Scientist: How does an antibody grip a surface where oily side chains and strand backbone lie among charged arginines? That is the problem posed by this site on the ChsH2 C-terminal OB-fold domain-containing protein from Pseudomonadota.

The target sequence is: MGIAYQRCGTCNSTWYFRRSFCPRCGAGAPANVEAKGEGTIEAVTTVTRAPSPEWKAYAPYTMVLVAMPEGFRMMAHAEPGVAIGDKVTAEFVAFGERSIPKFKKT

The starting antibody Fv is: VH: QVQLVQSGAEVKKPGSSVKVSCKASGGTLDDAWVSWVRQAPGQGLEWMGGIFAYAFMLNYAQKFQGRVTITADESTSTAYMELSSLRSEDTAVYYCARWNVEDGSIPFGYWGRGTLVTVSS VL: DIQMTQSPSTLSASVGDRVTITCRASEGKNISVAWYQQKPGKAPKLLIYKDSSLQSGVPSRFSGSRSGTEFTLTISSLQPDDFATYYCQQSLLAPYTFGGGTKVEIK

Backbone model:
């Protein structure tokens, strides 16, 4: 349902992609946590050309770097027109056979 | 730990295409942005484009749009770069390089050894 | 695409010298710079990321700094092993543009 992330029980660092050990301090057994799905845009770029026929329906698309209040950053899709500093909320959209997060301006 | 193994050197005629592969050995591409960087003899480094297949993200440098195609096969942990309409100016060493995507300001910490592509008539 | 203007293109220095290489970005907001060393016939090696963070295994004589859109790689005391070409790179979001390089020649 929402964006899952991990948090270290020892040093409280957070990260998006699942790891067995904290990438900062090496402690095991990180907690699995659901993020609120809100964040702030730190960077934006627009991709205007489809790289292959299967991606053609999805271009143009906007890529962002989102600072999450939970302490991690994530690279994600976003709606066109977002700008650096915008407050955004994640929705999950179909991309091929998968569901991926896409941020929209709050 | 993760090694990037590239396909071997190629000699190509002008007007043809080349497809270079980059396999992640001892790991996957699931959490990685993979970029392609070329270097002509005696010249600097030139970013061509990159792919983060897990998140369906793909960018090309403006100079190469229309001629470059970057793809990935997650089942074989292999990324590909195909450059079409080759010219002599495309003679270069082509490197693949890997990002760790967890922090969006992540360096190219892992590099393949490079693949020499020579374009000659 | 963002442009990264690197200077000087070539410099000569003696062992023990303080060496400074500069990279200027064409755009000022939300950029991050990485620095690489490349020796002939080898792939580039990461030295510095996020402007000033030292990569593991890189000697502490290497440091990076930033002032606005100007980024600096400093070698505090040049060693014989530091003969190489150095590149800056925008590394926040694509495009991941490289600077033109600086060849450091040991006198």
């Amino acid at each position: 349902m929402g964006i899952a992330y991990q948090r270290c029980g020892t040093c409280n660092s957070t990260w998006y992609f699942r790891r067995s050990f904290c990438p900062r301090c090496g402690a095991g057994a990180p907690a699995n946590v659901e993020a609120k799905g809100e964040g702030t845009i730190e960077a934006v770029t627009t991709v205007t050309r489809a790289p292959s026929p299967e991606w053609k329906a999805y271009a143009p698309y906007t890529m962002v770097l989102v600072a999450m209040p939970e302490g991690f950053r994530m690279m994600a899709h976003a709606e066109p027109g977002v700008a650096i500093g915008d407050k955004v909320t994640a929705e999950f959209v179909a991309f091929g056979e998968r569901s991926i997060p896409k941020f929209k301006k709050t | 730990q993760v090694q990037l193994v590239q396909s071997g050197a190629e000699v190509k005629k002008p007007g043809s295409s080349v497809k270079v592969s980059c396999k992640a050995s001892g790991g996957t591409l699931d959490d990685a942005w993979v970029s392609w960087v070329r270097q002509a003899p005696g010249q600097g480094l030139e970013w061509m484009g990159g792919i983060f297949a897990y998140a369906f993200m793909l960018n090309y440098a403006q100079k190469f749009q229309g001629r470059v195609t970057i793809t990935a096969d997650e089942s074989t942990s292999t990324a590909y770069m195909e450059l079409s309409s080759l010219r002599s100016e495309d003679t270069a060493v082509y490197y693949c390089a890997r990002w760790n995507v967890e922090d969006g300001s992540i360096p190219f910490g892992y590099w393949g050894r490079g693949t020499l592509v020579t374009v000659s008539s | 695409d963002i442009q990264m203007t690197q200077s000087p293109s070539t410099l000569s220095a003696s062992v023990g010298d303080r060496v400074t290489i500069t990279c200027r970005a064409s755009e000022g907001k939300n950029i991050s710079v990485a620095w690489y060393q490349q020796k002939p016939g080898k792939a580039p090696k990461l030295l510095i990321y996020k402007d000033s963070s030292l990569q593991s295994g890189v000697p502490s004589r290497f440091s990076g700094s930033r002032s606005g859109t100007e980024f600096t790689l400093t070698i505090s005391s040049l060693q014989p092993d530091d003969f190489a070409t150095y590149y800056c790179q925008q590394s926040l979001l694509a495009p991941y543009t490289f600077g033109g390089g600086t060849k450091v020649e040991i006198k």

Colleague: It needs nonpolar packing, with partners for the polar groups it buries. All structures and effects on binding here are computational judgments of a modelled interface, not measurements. Numbering runs sequentially along each chain; binder residues carry VH or VL, and unlabelled ones are the target's.

Initially, the VH CDR-H2 loop lies across F17, M63 and M75 and hydrogen-bonds to H77, while VL L93 covers the strands around V44 and V64. Each round is compared with the reference, the best design so far.

Scientist: Would you expect VH F52P to loosen the binder's hold?

Colleague: Yes, the predicted hold is far looser. The phenylalanine rests against F17, whereas with proline the complex cannot be placed reliably. Proline removes the aromatic ring and constrains the backbone, which may distort this central loop.

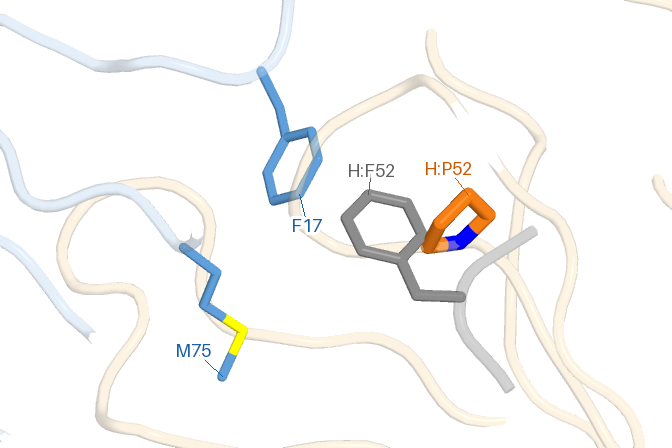
VH F52P near target F17 and M75, with the old side chain gray, the new one orange and target residues blue. Here and below, any dashes link polar atoms that lie close in one sampled model; the text follows the consensus of the predictions, so the two can differ.

Scientist: Does VH A55M make the association less stable?

Colleague: No, it is predicted to become more stable. The backbone hydrogen bond to H77 remains, and methionine reaches P101, which alanine does not. Its long, flexible side chain probably fills spare nonpolar space. This becomes the reference.

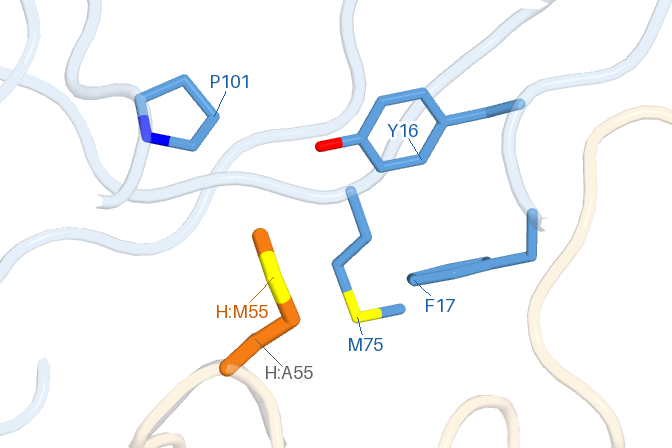
VH A55M with target Y16, F17, M75 and P101.

Scientist: Is VH M55A/M57I with VL L93F a stronger binder than the reference?

Colleague: No, it is predicted to be weaker. VH A55 gives up P101, VH I57 loses H77, and VL F93 loses V44, T45 and M63. VH Y54 also lets go of R98. Undoing the methionine plausibly contributes, but the three mutations cannot be separated.

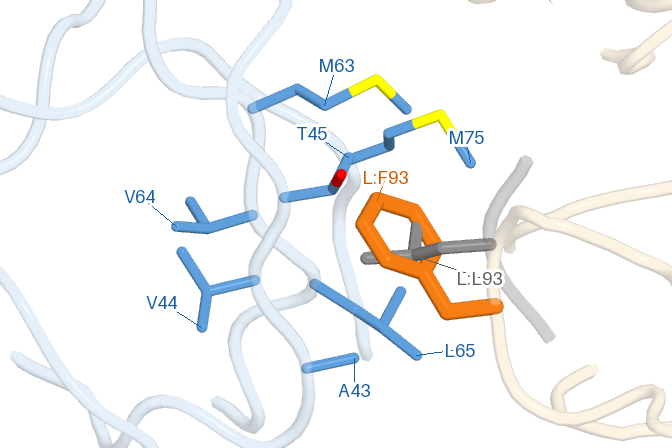
VL L93F with target A43, V44, T45, M63, V64 and M75.

Scientist: Should VH D103E loosen the hold?

Colleague: No, the modelled hold is essentially unchanged, so the reference stays. The aspartate only grazes R73, and glutamate finds no lasting partner, so there seems little to lose.

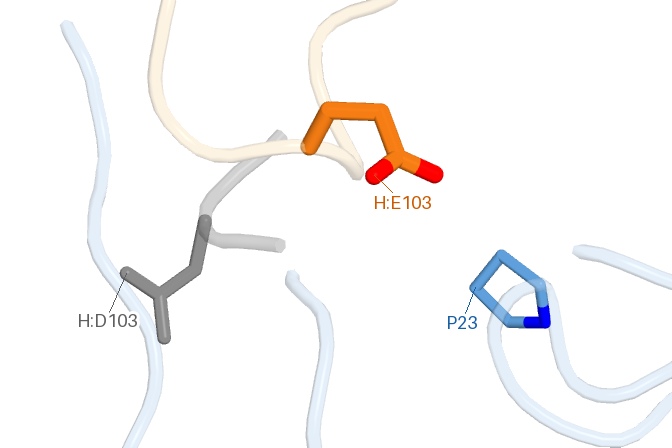
VH D103E near target P23, with the old binder superimposed on the new pose.

Scientist: Does VH M57L destabilize the association?

Colleague: No, the computed association is more stable. Leucine keeps methionine's contacts with M63, M75, A76 and H77 and adds Y61. Its branched, less flexible side chain may fit this hydrophobic patch more snugly. The reference now carries VH A55M/M57L.

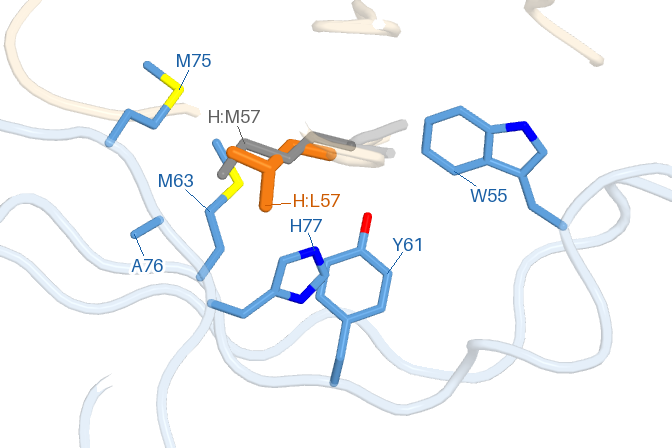
VH M57L with target Y61, M63, M75, A76 and H77.

Scientist: Is the VH G104P variant a stronger binder?

Colleague: No, it is predicted to be equivalent and is not kept. Neither residue touches the target consistently here. Nearby, VH V101 loses M75 and VH E102 loses W15, at no evident cost.

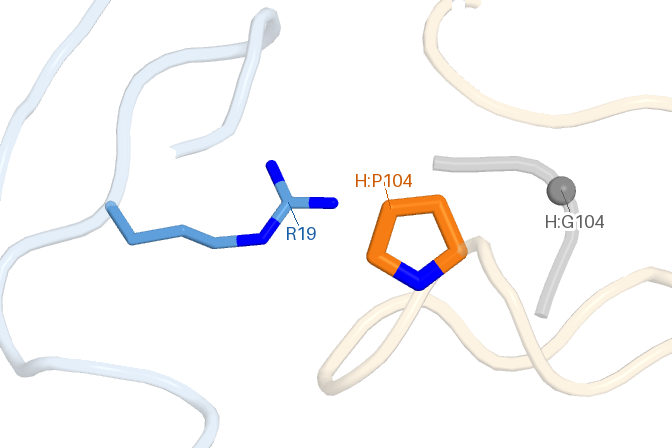
VH G104P near target R19, with the old binder superimposed on the new pose.

Scientist: Would you expect VH V101I to loosen the hold?

Colleague: No, the predicted hold is about the same. Valine touches M75, while the larger isoleucine makes no persistent contact. That bit of packing appears dispensable, and valine stays.

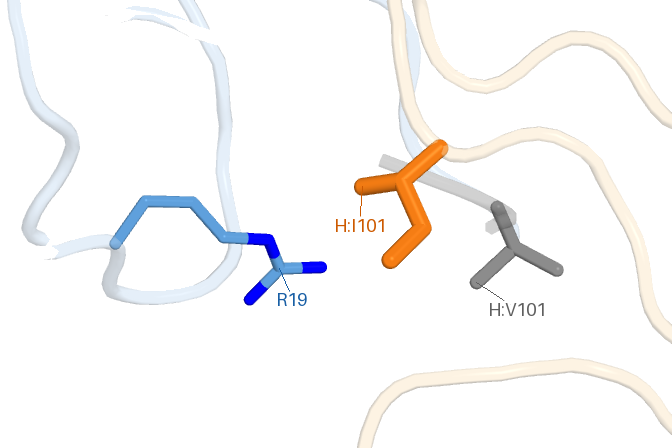
VH V101I near target R19, with the old binder superimposed on the new pose.

Scientist: Does VH E102Q make the association less stable?

Colleague: No, predicted stability is similar, and glutamate stays. It lies against W15, Y16 and F17 and forms a salt bridge with R19; neutral glutamine touches P23 instead. An exposed ion pair may gain little over contact with water.

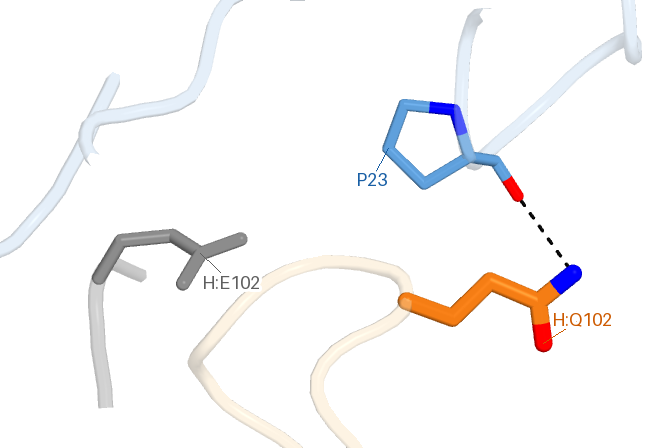
VH E102Q near target P23, with the old binder superimposed on the new pose.

Scientist: Does VH Y54G bind more strongly than the reference?

Colleague: No, about equally in the prediction. Tyrosine packs against F17 and R98, with a backbone hydrogen bond to R98, whereas glycine only brushes F17, R98 and I100. The contacts do not explain why so much can go. Tyrosine is retained.

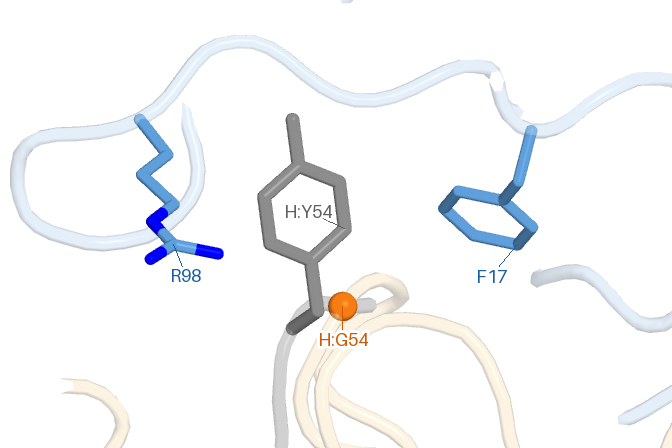
VH Y54G with target F17 and R98.

Scientist: Would VL L93N loosen the hold?

Colleague: No, the computed hold is comparable. Leucine covers A43, V44, M63, V64 and M75. Asparagine touches only V44 but hydrogen-bonds to its backbone, perhaps offsetting the lost packing. The reference keeps leucine.

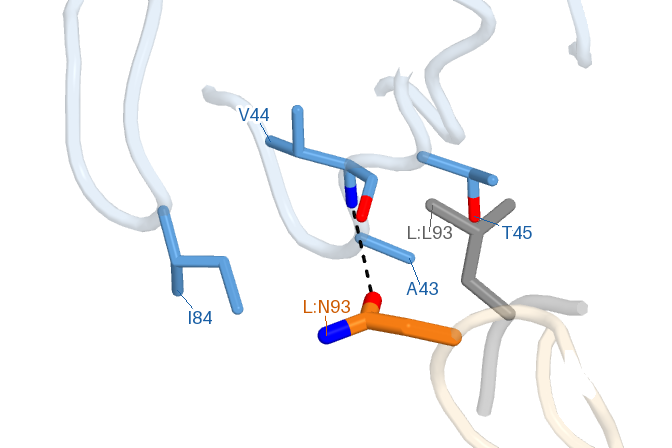
VL L93N with target A43, V44, T45 and I84, the old binder superimposed on the new pose.

Scientist: Does VH F52V make the association less stable?

Colleague: Yes, it is predicted to be less stable. Phenylalanine spans F17 and M75, while valine hardly reaches M75. VH Y54 also loses F17, and VL A94 loses its hydrogen bond to T45. As with proline, a short side chain seems unable to replace the ring.

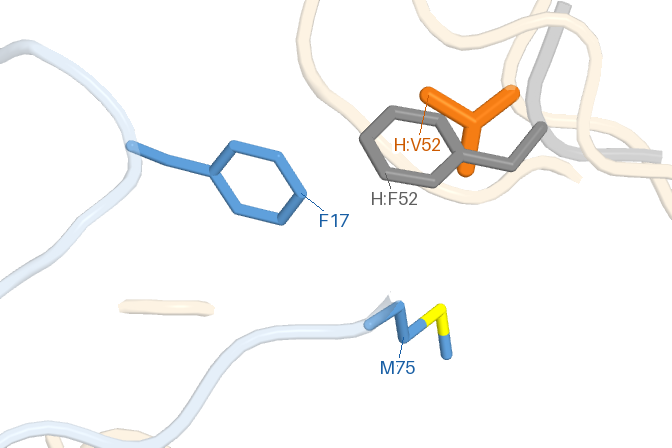
VH F52V with target F17 and M75.

Scientist: Is the VL N30Y variant a stronger binder?

Colleague: No, its predicted strength matches the reference, which stands. Tyrosine keeps the I84 contact but drops asparagine's hydrogen bond to the E42 backbone, suggesting that bond is not essential.

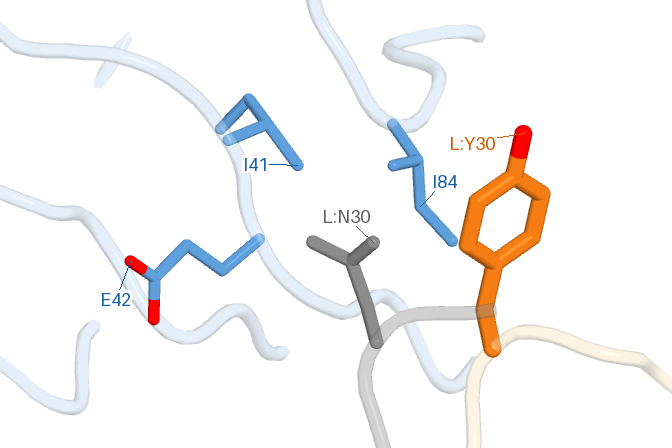
VL N30Y with target I41, E42 and I84.

Scientist: Would you expect VH D31E/D103A with VL N30D to loosen the hold?

Colleague: No, the modelled hold barely differs, and none is adopted. VH E31 still touches F17 but loses the salt bridge to R19. VH position 103 has no stable partner either way, and VL D30 keeps I84 without the E42 hydrogen bond. These polar links look expendable, though opposing effects could cancel.

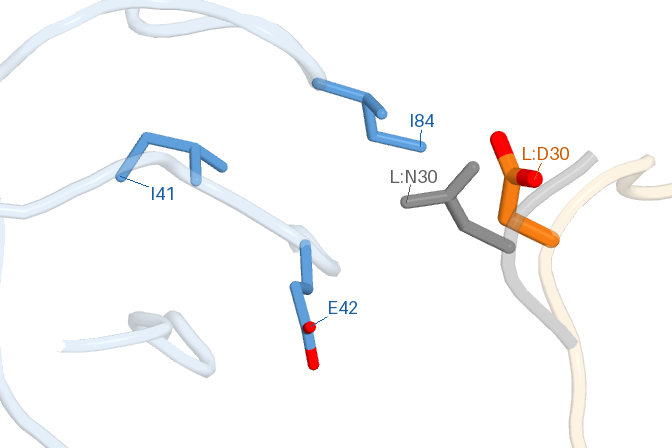
VL N30D with target I41, E42 and I84.

Scientist: Does VH Y54W/L57F with VL L93I destabilize the association?

Colleague: Yes, computed stability falls. VH W54 touches R98 but loses F17 and the hydrogen bond, VH F57 keeps leucine's partners, and VL I93 trades M75 for T45. VH M55 also loses P101, and VH F56 its hydrogen bond to H77. Two bulkier residues may displace the loop, but no single mutation can be blamed.

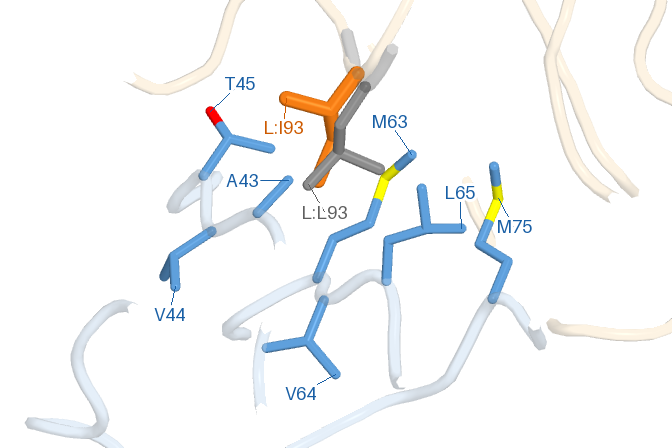
VL L93I with target A43, V44, T45, M63, V64 and M75.

Scientist: Is VH F52H/L58I/G104P a stronger binder than the reference?

Colleague: Yes, it is predicted to be stronger and becomes the reference. VH H52 keeps a flat ring against F17 and M75. VH I58 adds P51 while preserving the W55 contact and the backbone hydrogen bond to Y61. VH P104 now lies on L65, R73, M74 and M75, where glycine has no lasting contact. Since that proline alone makes no clear difference, the credit belongs to the combination.

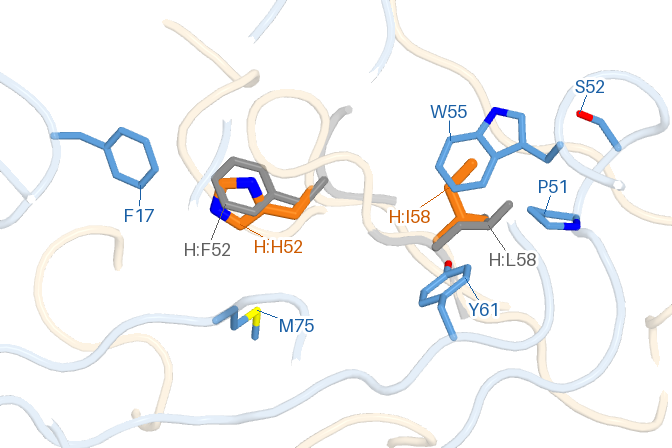
VH L58I and F52H with target F17, P51, W55, Y61 and M75.

Scientist: Would VH E102Q loosen the hold in this background?

Colleague: No, the predicted hold is again unchanged, and glutamate stays. Both residues touch W15 and P23 without a salt bridge, so the charge appears unimportant.

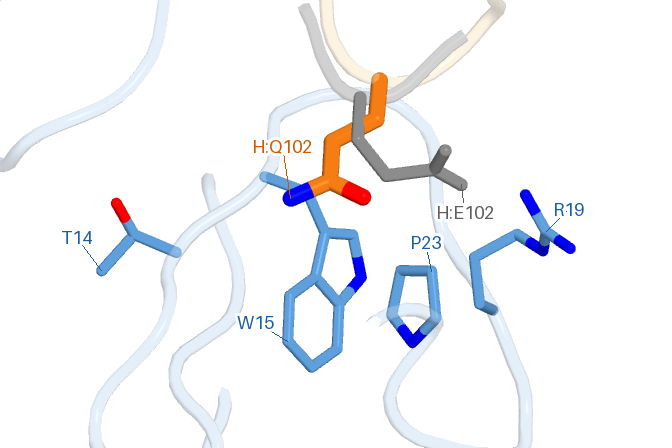
VH E102Q with target T14, W15, R19 and P23.

Scientist: Which design comes out best overall?

Colleague: The one carrying VH F52H/A55M/M57L/L58I/G104P, with VL unchanged. It is predicted to bind far better than the start, and its interface is modelled with confidence.

Its sequence is: VH: QVQLVQSGAEVKKPGSSVKVSCKASGGTLDDAWVSWVRQAPGQGLEWMGGIHAYMFLINYAQKFQGRVTITADESTSTAYMELSSLRSEDTAVYYCARWNVEDPSIPFGYWGRGTLVTVSS VL: DIQMTQSPSTLSASVGDRVTITCRASEGKNISVAWYQQKPGKAPKLLIYKDSSLQSGVPSRFSGSRSGTEFTLTISSLQPDDFATYYCQQSLLAPYTFGGGTKVEIK

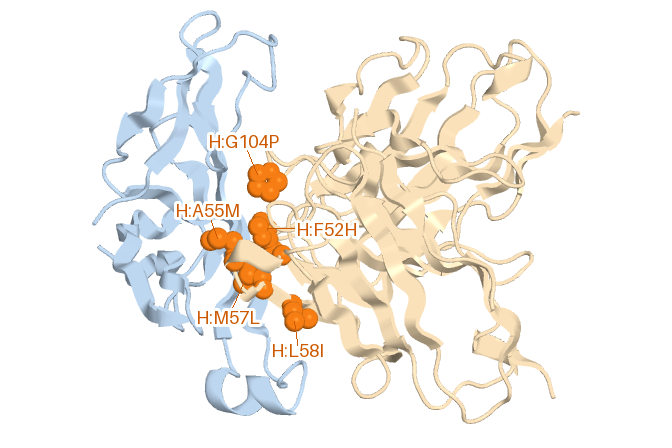
The whole final complex, with the target pale blue, the binder pale orange and side chains that differ from the start as orange spheres.

Scientist: So what does this target want from a binder?

Colleague: The predictions favor close, largely nonpolar packing from CDR-H2: a flat ring at VH 52 against F17 and M75, methionine at VH 55 reaching P101, and leucine at VH 57 across Y61, M63 and M75. The best design also retains VH F56, never varied, and the backbone hydrogen bonds to H77 and Y61. VH I58 and P104 are favored in combination with VH H52.

VL 93 accepts leucine's packing or asparagine's hydrogen bond, and changing the acidic residues around the interface makes little predicted difference. The predictions argue against proline or valine at VH 52 and, less certainly, against enlarging VH 54 and 57 together.